Researcher: The target is YgiN, a bacterial quinol monooxygenase, and the binder is an antibody Fv.

Target sequence: MFVVTVSIEVNAGQVDAFLPLMLQNARASLSSEPGCRQFDVYTNPERPEAVFLFEVYDSAAAFDAHLSSDHFKQFDRVTAEMIASKQVETFTEVQG

Starting design: VH: EVHLVESGGALVKPGGSLKLSCAASGFTFSSYAMSWVRQTPDKRLEWVATISHDGSEKYYPDSVKGQFTISRDNAKNTLYLQMSSLKSEDTAMYYCSIGISLDTKYWGQGTSVTVSS VL: DVLMTQTPLSLPVSLGDQASISCKSSQSLPDVFVLYAFEWYLQKPGQSPKLLVYKISDRVSGVPDRFSGSGSGTDFTLKISRVEAEDLGTYYCFQIFADSSAFGGGTKLEIK

Predicted starting complex, target first:
């Protein structure tokens, strides 16, 4: 398994626009990408512009397929103007 | 108050190069994507480039890909447009622009670029 | 690249007339992306363009309710129910796409 976490700060007053776009991207990823296992979207009531993503893919190649998808590219382009900061971290599953 | 000031426009010969600047103030520059838009003499508006808040993503139409480069210096609150291999069809007023929110957009006053022999 | 086809290019009116401006995109996108990426601008002579309508139909604060935006998919319309002198100028639609962004060619609203 290949895990991706994304910490996003959305520009002030734009969370209500950002969340529907992110949820569409999450739904499209789960329905259209055979290698996307999980795509969770979280908010924090104490930090209303903070959005956190927890994503699980079969492999790093499956994550590359996500980044190349039409639904991600559409999401990424439209939301580029809404993002004040973004940090992406990737993790490989530890095998016993 | 948001304030955008473009500079660097000039008369240049075909094949020349030019670098435009946009000085920004009145907002947290490093938190926002920014764009260049041009208006040609026939009054058409053309989107030219967009750059993400940290400069990690840059977007261009096919008409200027490989010819123009958008960049930013967040320490100086300045947006740039490097133009090369200029053609007569690049003659336009060049604006920098920003969307602070969905309903709040700012444009500078523009800087004039003329490409003529 | 994606095109936004805007018609008419020139729209002569008498004050008090209804005006209608059409914009059609060359590329279909999911409705949620179109909603948050489609805008109308007005440019008055000697000024930079100003946002008039966002989210297809939402008026910017201070824009009178005689302006009405509508549409879905690839077809969009801006209507002005009773044109006033302050409405004269050039109108542009605009949309963000995955690889591009595009303005319509403009519609000059002018007195007959």
């Amino acid at each position: 398994m290949f895990v991706v976490t994304v910490s996003i700060e959305v520009n002030a007053g734009q969370v209500d626009a950002f969340l529907p776009l992110m949820l569409q991207n999450a739904r499209a990823s789960l329905s259209s990408e055979p290698g996307c296992r999980q795509f969770d979207v979280y908010t924090n009531p104490e930090r209303p512009e903070a959005v956190f993503l927890f994503e699980v893919y079969d492999s790093a190649a499956a994550f590359d397929a996500h980044l190349s998808s039409d639904h991600f590219k559409q999401f990424d382009r439209v939301t580029a103007e809404m993002i004040a900061s973004k940090q992406v971290e990737t993790f490989t599953e530890v095998q016993g | 108050e948001v304030h955008l000031v473009e500079s660097g426009g000039a008369l240049v010969k075909p094949g020349g190069s030019l670098k435009l600047s946009c000085a920004a103030s009145g907002f947290t520059f490093s938190s926002y994507a920014m764009s260049w838009v041009r208006q040609t003499p026939d009054k058409r508006l053309e989107w030219v480039a967009t750059i993400s808040h940290d400069g990690s993503e840059k977007y261009y139409p096919d008409s200027v890909k490989g010819q123009f480069t958008i960049s930013r210096d967040n320490a100086k609150n300045t947006l740039y447009l490097q133009m090369s291999s200029l053609k007569s069809e690049d003659t336009a007023m060049y604006y920098c622009s920003i969307g602070i929110s969905l309903d709040t957009k700012y444009w500078g006053q523009g800087t004039s670029v003329t490409v003529s022999s | 690249d994606v095109l936004m086809t805007q018609t008419p290019l020139s729209l002569p009116v008498s004050l008090g007339d209804q005006a209608s401006i059409s914009c059609k995109s060359s590329q279909s996108l999911p409705d949620v992306f179109v909603l948050y990426a489609f805008e109308w601008y007005l440019q008055k002579p000697g000024q930079s363009p100003k946002l008039l309508v966002y989210k297809i139909s939402d008026r910017v604060s201070g824009v009178p309710d005689r302006f009405s935006g509508s549409g879905s998919g690839t077809d969009f319309t801006l209507k002005i129910s009773r044109v006033e002198a302050e409405d004269l100028g050039t109108y542009y639609c605009f949309q963000i796409f995955a690889d591009s962004s595009a303005f319509g060619g403009g519609t000059k609203l002018e007195i007959k």

Where does the antibody sit?

Modeller: Its light chain lies against helical target residues, including Leu21, Gln24, Gln74 and Val78. Its heavy chain reaches Asn11 and the stretch from Asp76 to Ser85, and both chains meet Arg77. Antibody residues are marked heavy or light and numbered sequentially along each chain; unmarked residues are the target's. All structures and binding outcomes here are computed predictions, not measurements.

Researcher: Taking the starting design as the template, what does light Pro30Leu + light Phe97Ile do?

Modeller: The proline only grazes Gln74, and the phenylalanine Arg77. The mutant is predicted to weaken binding. Light Leu30 reaches Gln24, but nearby contacts with Leu21, Lys73 and Val78 disappear, suggesting that the pair unsettles the light loops.

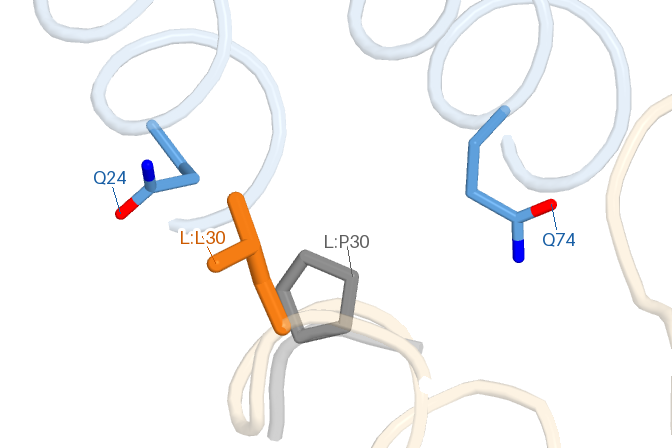
Light Pro30Leu with Gln24 and Gln74, showing the old side chain in gray, the new in orange and target residues in blue. Throughout, dashed lines are the polar contacts of just the one model drawn; the text follows the consensus of the predictions, so the two can differ.

Researcher: And light Tyr36Trp + light Phe97Trp?

Modeller: The tyrosine rests against Ala17 and Leu21, while the phenylalanine skims Arg77. Predicted affinity is far lower. The mutant cannot be placed reliably, so contacts offer no explanation.

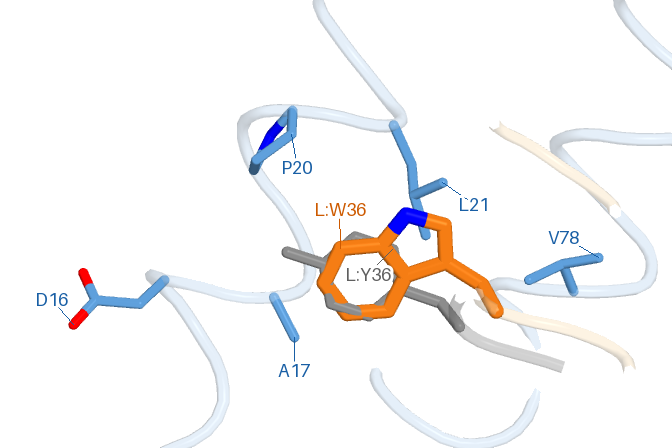
Light Tyr36Trp with target Asp16, Ala17, Pro20, Leu21 and Val78.

Researcher: What about heavy Ser31Ile?

Modeller: The serine touches Ala84 and makes a backbone hydrogen bond to Asn11. The substitution is expected to reduce affinity. Both contacts survive, leaving the cause unclear.

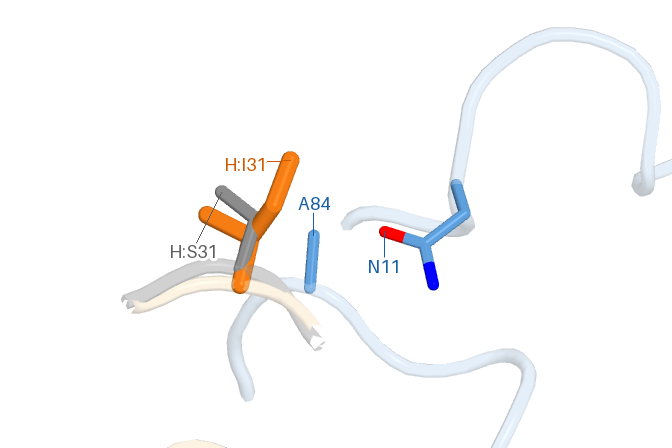
Heavy Ser31Ile with target Asn11 and Ala84.

Researcher: How does heavy Ser101Ile fare?

Modeller: This serine just brushes Gln14. The modelled interaction gets weaker. Isoleucine scarcely reaches Ala12 and Gln14, so its hydrophobic surface may stay exposed. Elsewhere, light Ala98 gains a backbone hydrogen bond to Gln74, while heavy Thr50 loses its bond to Arg77.

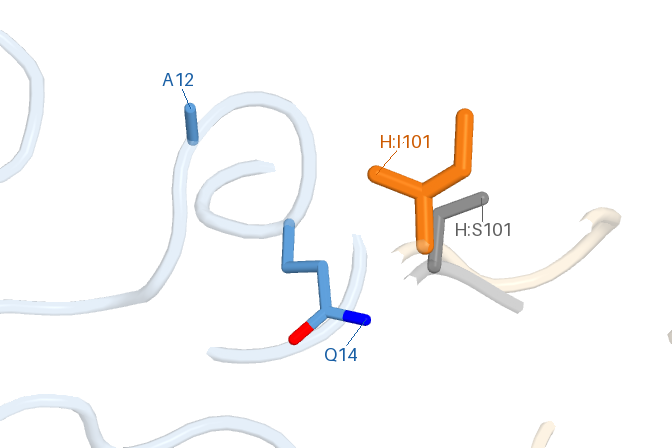
Heavy Ser101Ile with target Ala12 and Gln14.

Researcher: What happens with heavy Tyr59Gln?

Modeller: The tyrosine hydrogen-bonds to Asp76 and lies against Arg77. This is a predicted loss. Glutamine touches and hydrogen-bonds to Arg77, but the Asp76 bond goes, as does heavy Thr50's hold on Arg77. The exchange probably costs more than it returns.

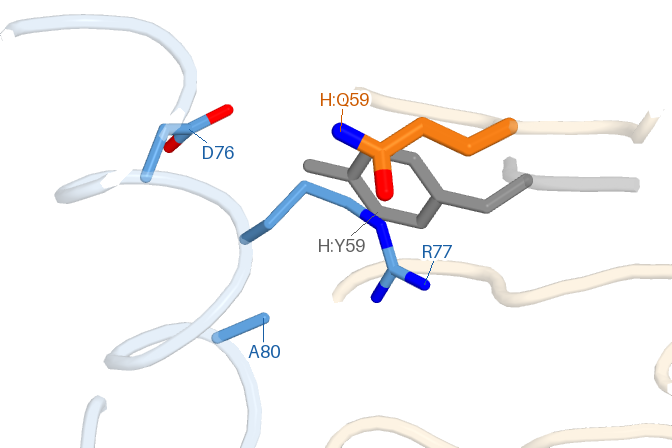
Heavy Tyr59Gln with target Asp76, Arg77 and Ala80.

Researcher: And heavy Ser31Gly + heavy Tyr59Asp?

Modeller: The serine contacts Asn11 and Ala84, the tyrosine Asp76 and Arg77. The pair is predicted to weaken binding greatly. Aspartate forms a salt bridge with Arg77, but the hydrogen bonds to Asn11 and Asp76 vanish, and heavy Thr50 again releases Arg77. Those losses plausibly outweigh the bridge, though neither substitution can be blamed alone.

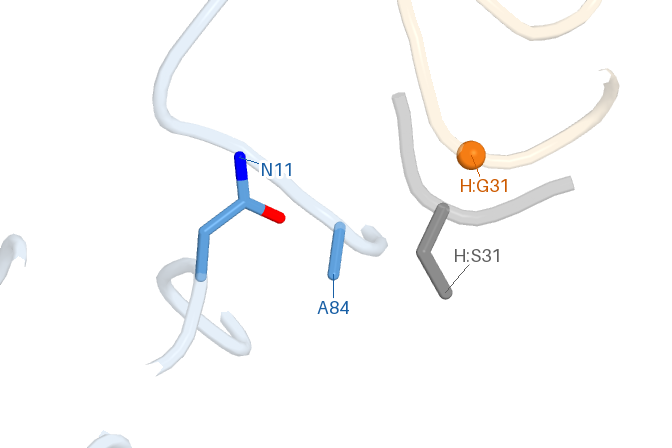
Heavy Ser31Gly with target Asn11 and Ala84.

Researcher: What does light Ser101Leu do?

Modeller: That serine hydrogen-bonds to Arg77. Predicted affinity is about the same, so the template stays. Leucine leans against Arg77 instead. New backbone bonds to Gln74 may offset the missing hydrogen bond and contacts lost elsewhere.

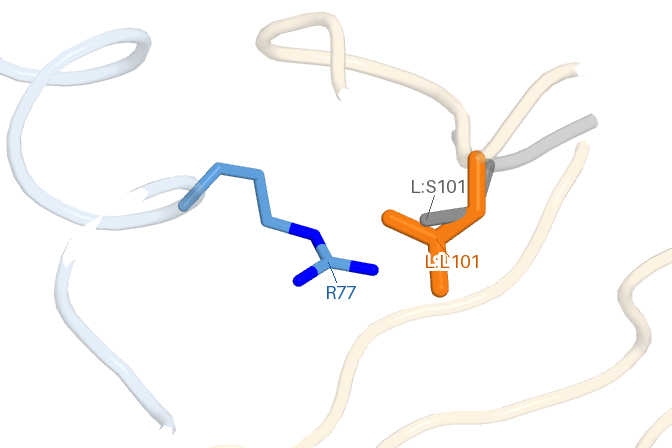
Light Ser101Leu with target Arg77.

Researcher: What about heavy Ser31Arg + heavy Gly99Ser?

Modeller: The original serine meets Asn11 and Ala84, and the glycine hardly reaches Glu81. The pair is expected to enhance affinity, and this mutant becomes the template. Arginine keeps both contacts and adds a salt bridge to Glu9, while the new serine touches and hydrogen-bonds to Glu81. Each gives a target carboxylate a partner, so either or both may be responsible.

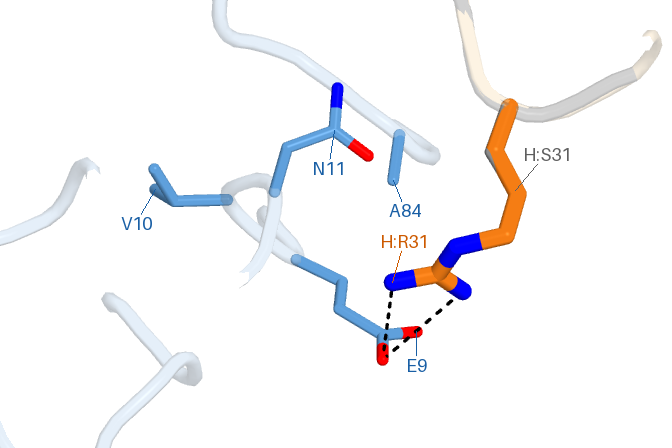
Heavy Ser31Arg with target Glu9, Val10, Asn11 and Ala84.

Researcher: How does light Ser101Asp compare with that template?

Modeller: The serine still hydrogen-bonds to Arg77. The modelled interaction gets stronger, and the substitution is carried forward. Aspartate makes a salt bridge with Arg77, heavy Thr50 regains packing against that arginine, and light Ile96 adds a backbone bond to Gln74. Since leucine makes little difference here, complementary charge is the likely reason.

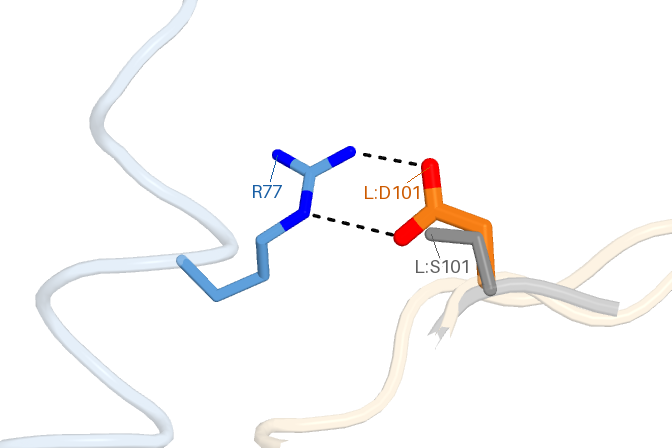
Light Ser101Asp with target Arg77.

Researcher: And light Ala37Phe?

Modeller: The alanine has only marginal contact with Val78. Predicted affinity is lower. The ring reaches Leu21, Val78 and Met82, but light Tyr36 loses its contact with Leu21. Although the patch is hydrophobic, the added bulk may crowd a useful neighbour.

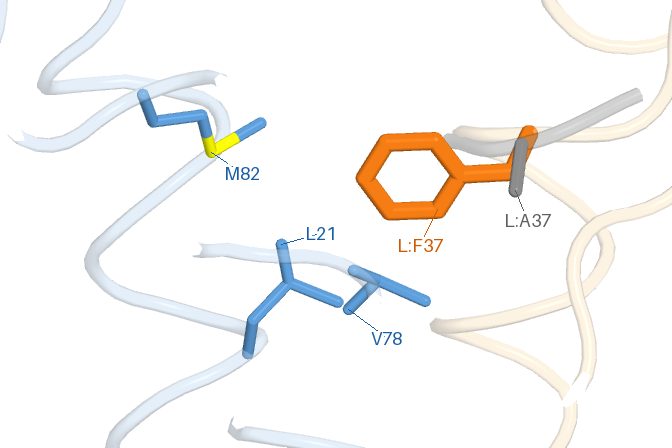
Light Ala37Phe with target Leu21, Val78 and Met82.

Researcher: What comes of heavy Ile100Leu?

Modeller: In this template, the isoleucine only grazes Gln14. Predicted binding is essentially unchanged, and the substitution is not kept. Leucine makes a backbone hydrogen bond to Gln14, but so does isoleucine in the starting design, so that bond probably has little preference between them.

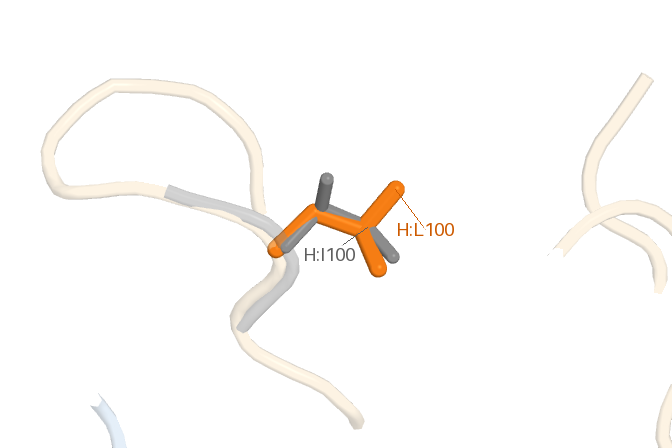
Close-up of heavy Ile100Leu.

Researcher: What about heavy Arg31Ala + heavy Thr50Glu?

Modeller: The arginine engages Glu9, Asn11 and Ala84, and the threonine touches and hydrogen-bonds to Arg77. This is a large predicted loss. Glutamate forms a salt bridge with Arg77, but alanine retains only Ala84. The antibody shifts, and heavy His53 loses its bonds to the target backbone. Removing the Glu9 bridge, crowding Arg77 with another acid, or both could be the cause.

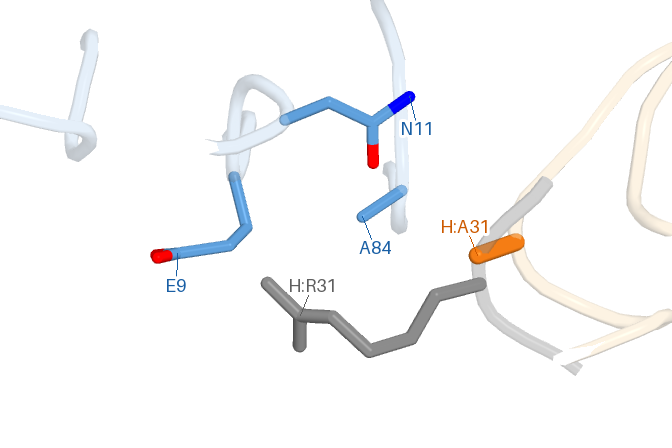
Heavy Arg31Ala with target Glu9, Asn11 and Ala84.

Researcher: And light Pro30Val?

Modeller: The proline now skims Gln24. Predicted affinity holds about level, and the template is unchanged. Valine sits more fully against Gln24, a contact that apparently adds little.

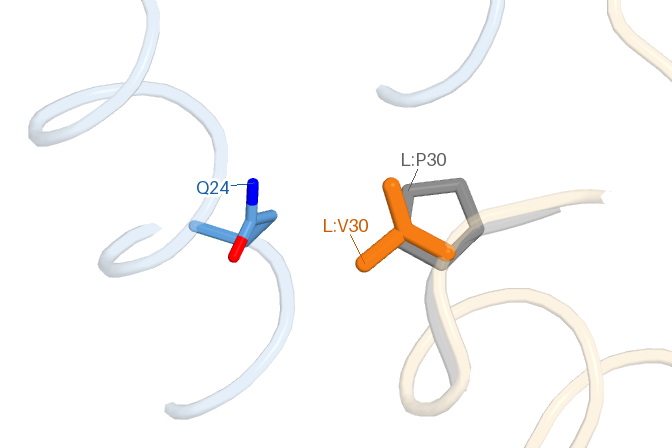
Light Pro30Val with target Gln24.

Researcher: How does heavy His53Tyr fare?

Modeller: The histidine hydrogen-bonds to the backbone of Ile83 and Ala84, and rests on Ala84 and Ser85. The substitution is predicted to strengthen binding and joins the template. Tyrosine lies along Ile83, Ala84 and Ser85, trading the old bonds for one to the Lys86 backbone. Its longer reach probably fits this strand better.

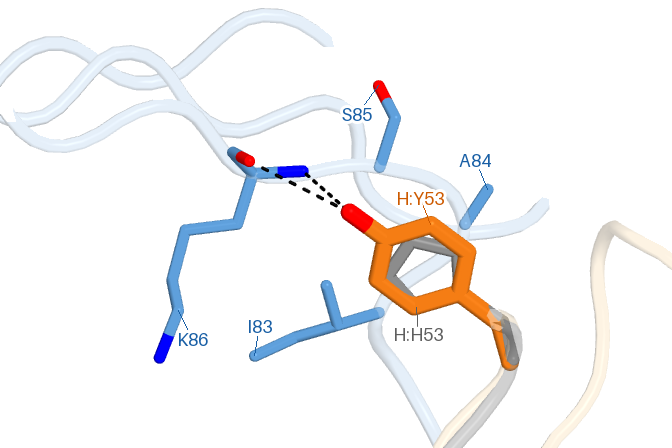
Heavy His53Tyr with target Ile83, Ala84, Ser85 and Lys86.

Researcher: What does heavy Ser30Pro do?

Modeller: The serine just brushes Ala84. The modelled interaction is about as strong as before, so serine stays. Proline's contact is equally faint, suggesting a peripheral position.

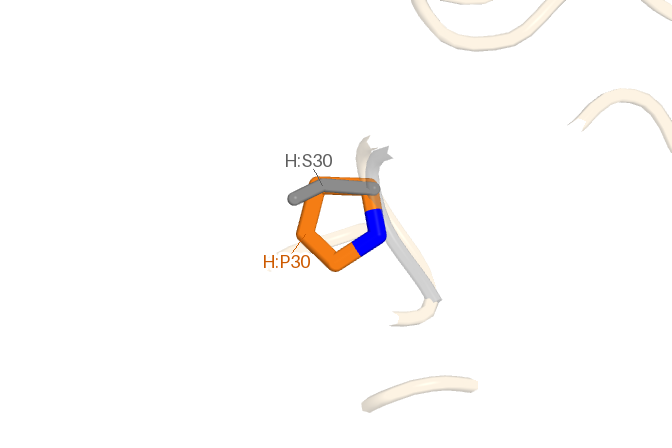
Close-up of heavy Ser30Pro.

Researcher: And heavy Tyr59His + heavy Ser99His?

Modeller: The tyrosine hydrogen-bonds to Asp76 and covers Asp76, Arg77 and Ala80, while the serine now simply touches Glu81. The mutant is expected to reduce affinity. Heavy His99 hydrogen-bonds to Glu81 and heavy Glu57 gains a salt bridge to Lys86, but heavy His59 keeps only Arg77. Losing the Asp76 bond is a plausible cause, shared by the other replacements of this tyrosine, though the pair does not isolate it.

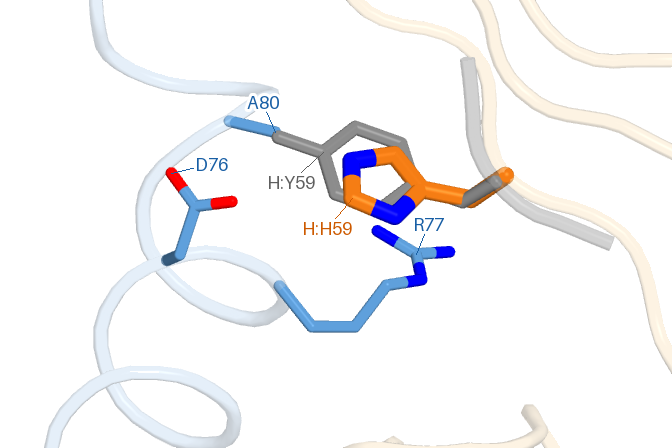
Heavy Tyr59His with target Asp76, Arg77 and Ala80.

Researcher: What about heavy Tyr53Leu + light Pro30Tyr?

Modeller: The tyrosine spans Ile83 to Lys86, and the proline now rests against Gln24. Predicted affinity is lower. Light Tyr30 meets Gln24 and Ala28, but heavy Leu53 touches only Ala84, and heavy Arg31 and heavy Tyr32 lose their contacts with Asn11. Poorer coverage of the strand may be responsible, although either substitution could contribute.

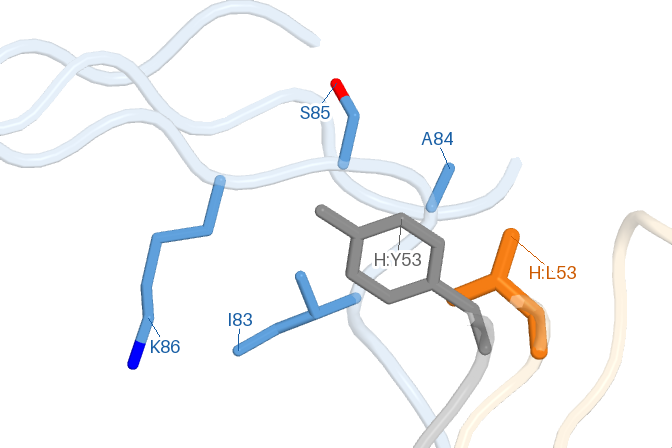
Heavy Tyr53Leu with target Ile83, Ala84, Ser85 and Lys86.

Researcher: Which design comes out best overall?

Modeller: The one carrying heavy Ser31Arg + heavy His53Tyr + heavy Gly99Ser + light Ser101Asp. Its predicted affinity is far higher than the starting design's, and its interface is modelled with confidence.

Final sequence: VH: EVHLVESGGALVKPGGSLKLSCAASGFTFSRYAMSWVRQTPDKRLEWVATISYDGSEKYYPDSVKGQFTISRDNAKNTLYLQMSSLKSEDTAMYYCSISISLDTKYWGQGTSVTVSS VL: DVLMTQTPLSLPVSLGDQASISCKSSQSLPDVFVLYAFEWYLQKPGQSPKLLVYKISDRVSGVPDRFSGSGSGTDFTLKISRVEAEDLGTYYCFQIFADSDAFGGGTKLEIK

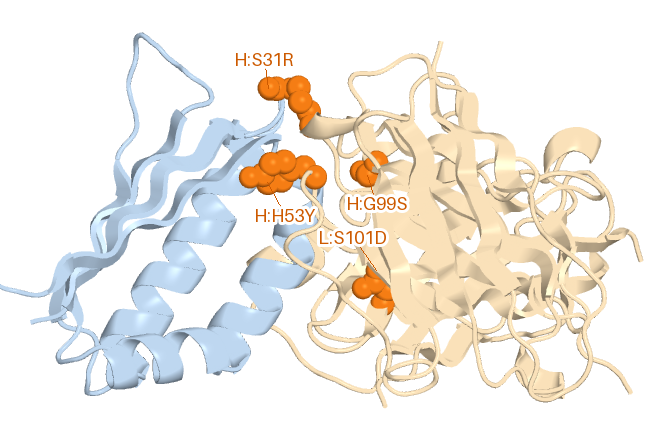
The final complex, with the target in pale blue, the binder in pale orange and side chains that differ from the start as orange spheres.

Researcher: So what does this target want from a binder?

Modeller: The predictions favor partners for its charged side chains: aspartate at light 101 for Arg77, and arginine at heavy 31 for Glu9 together with serine at heavy 99 by Glu81, those two being supported only as a pair. They also favor tyrosines that both pack and hydrogen-bond, at heavy 53 along Ile83 to Lys86 and at heavy 59 by Asp76. Light Val32, light Phe33, light Tyr36 and light Ile96 supply hydrophobic cover around Leu21 and Val78.

They disfavor isoleucine at heavy 31 or heavy 101, phenylalanine at light 37, and paired tryptophans at light 36 and light 97. Extra contact from light 30 shows no benefit. Nor is a salt bridge to Arg77 enough in itself: the mutants with an acid at heavy 50 or heavy 59, both also altered at heavy 31, give up existing bonds and show large predicted losses. New contacts fare best when the surrounding ones survive.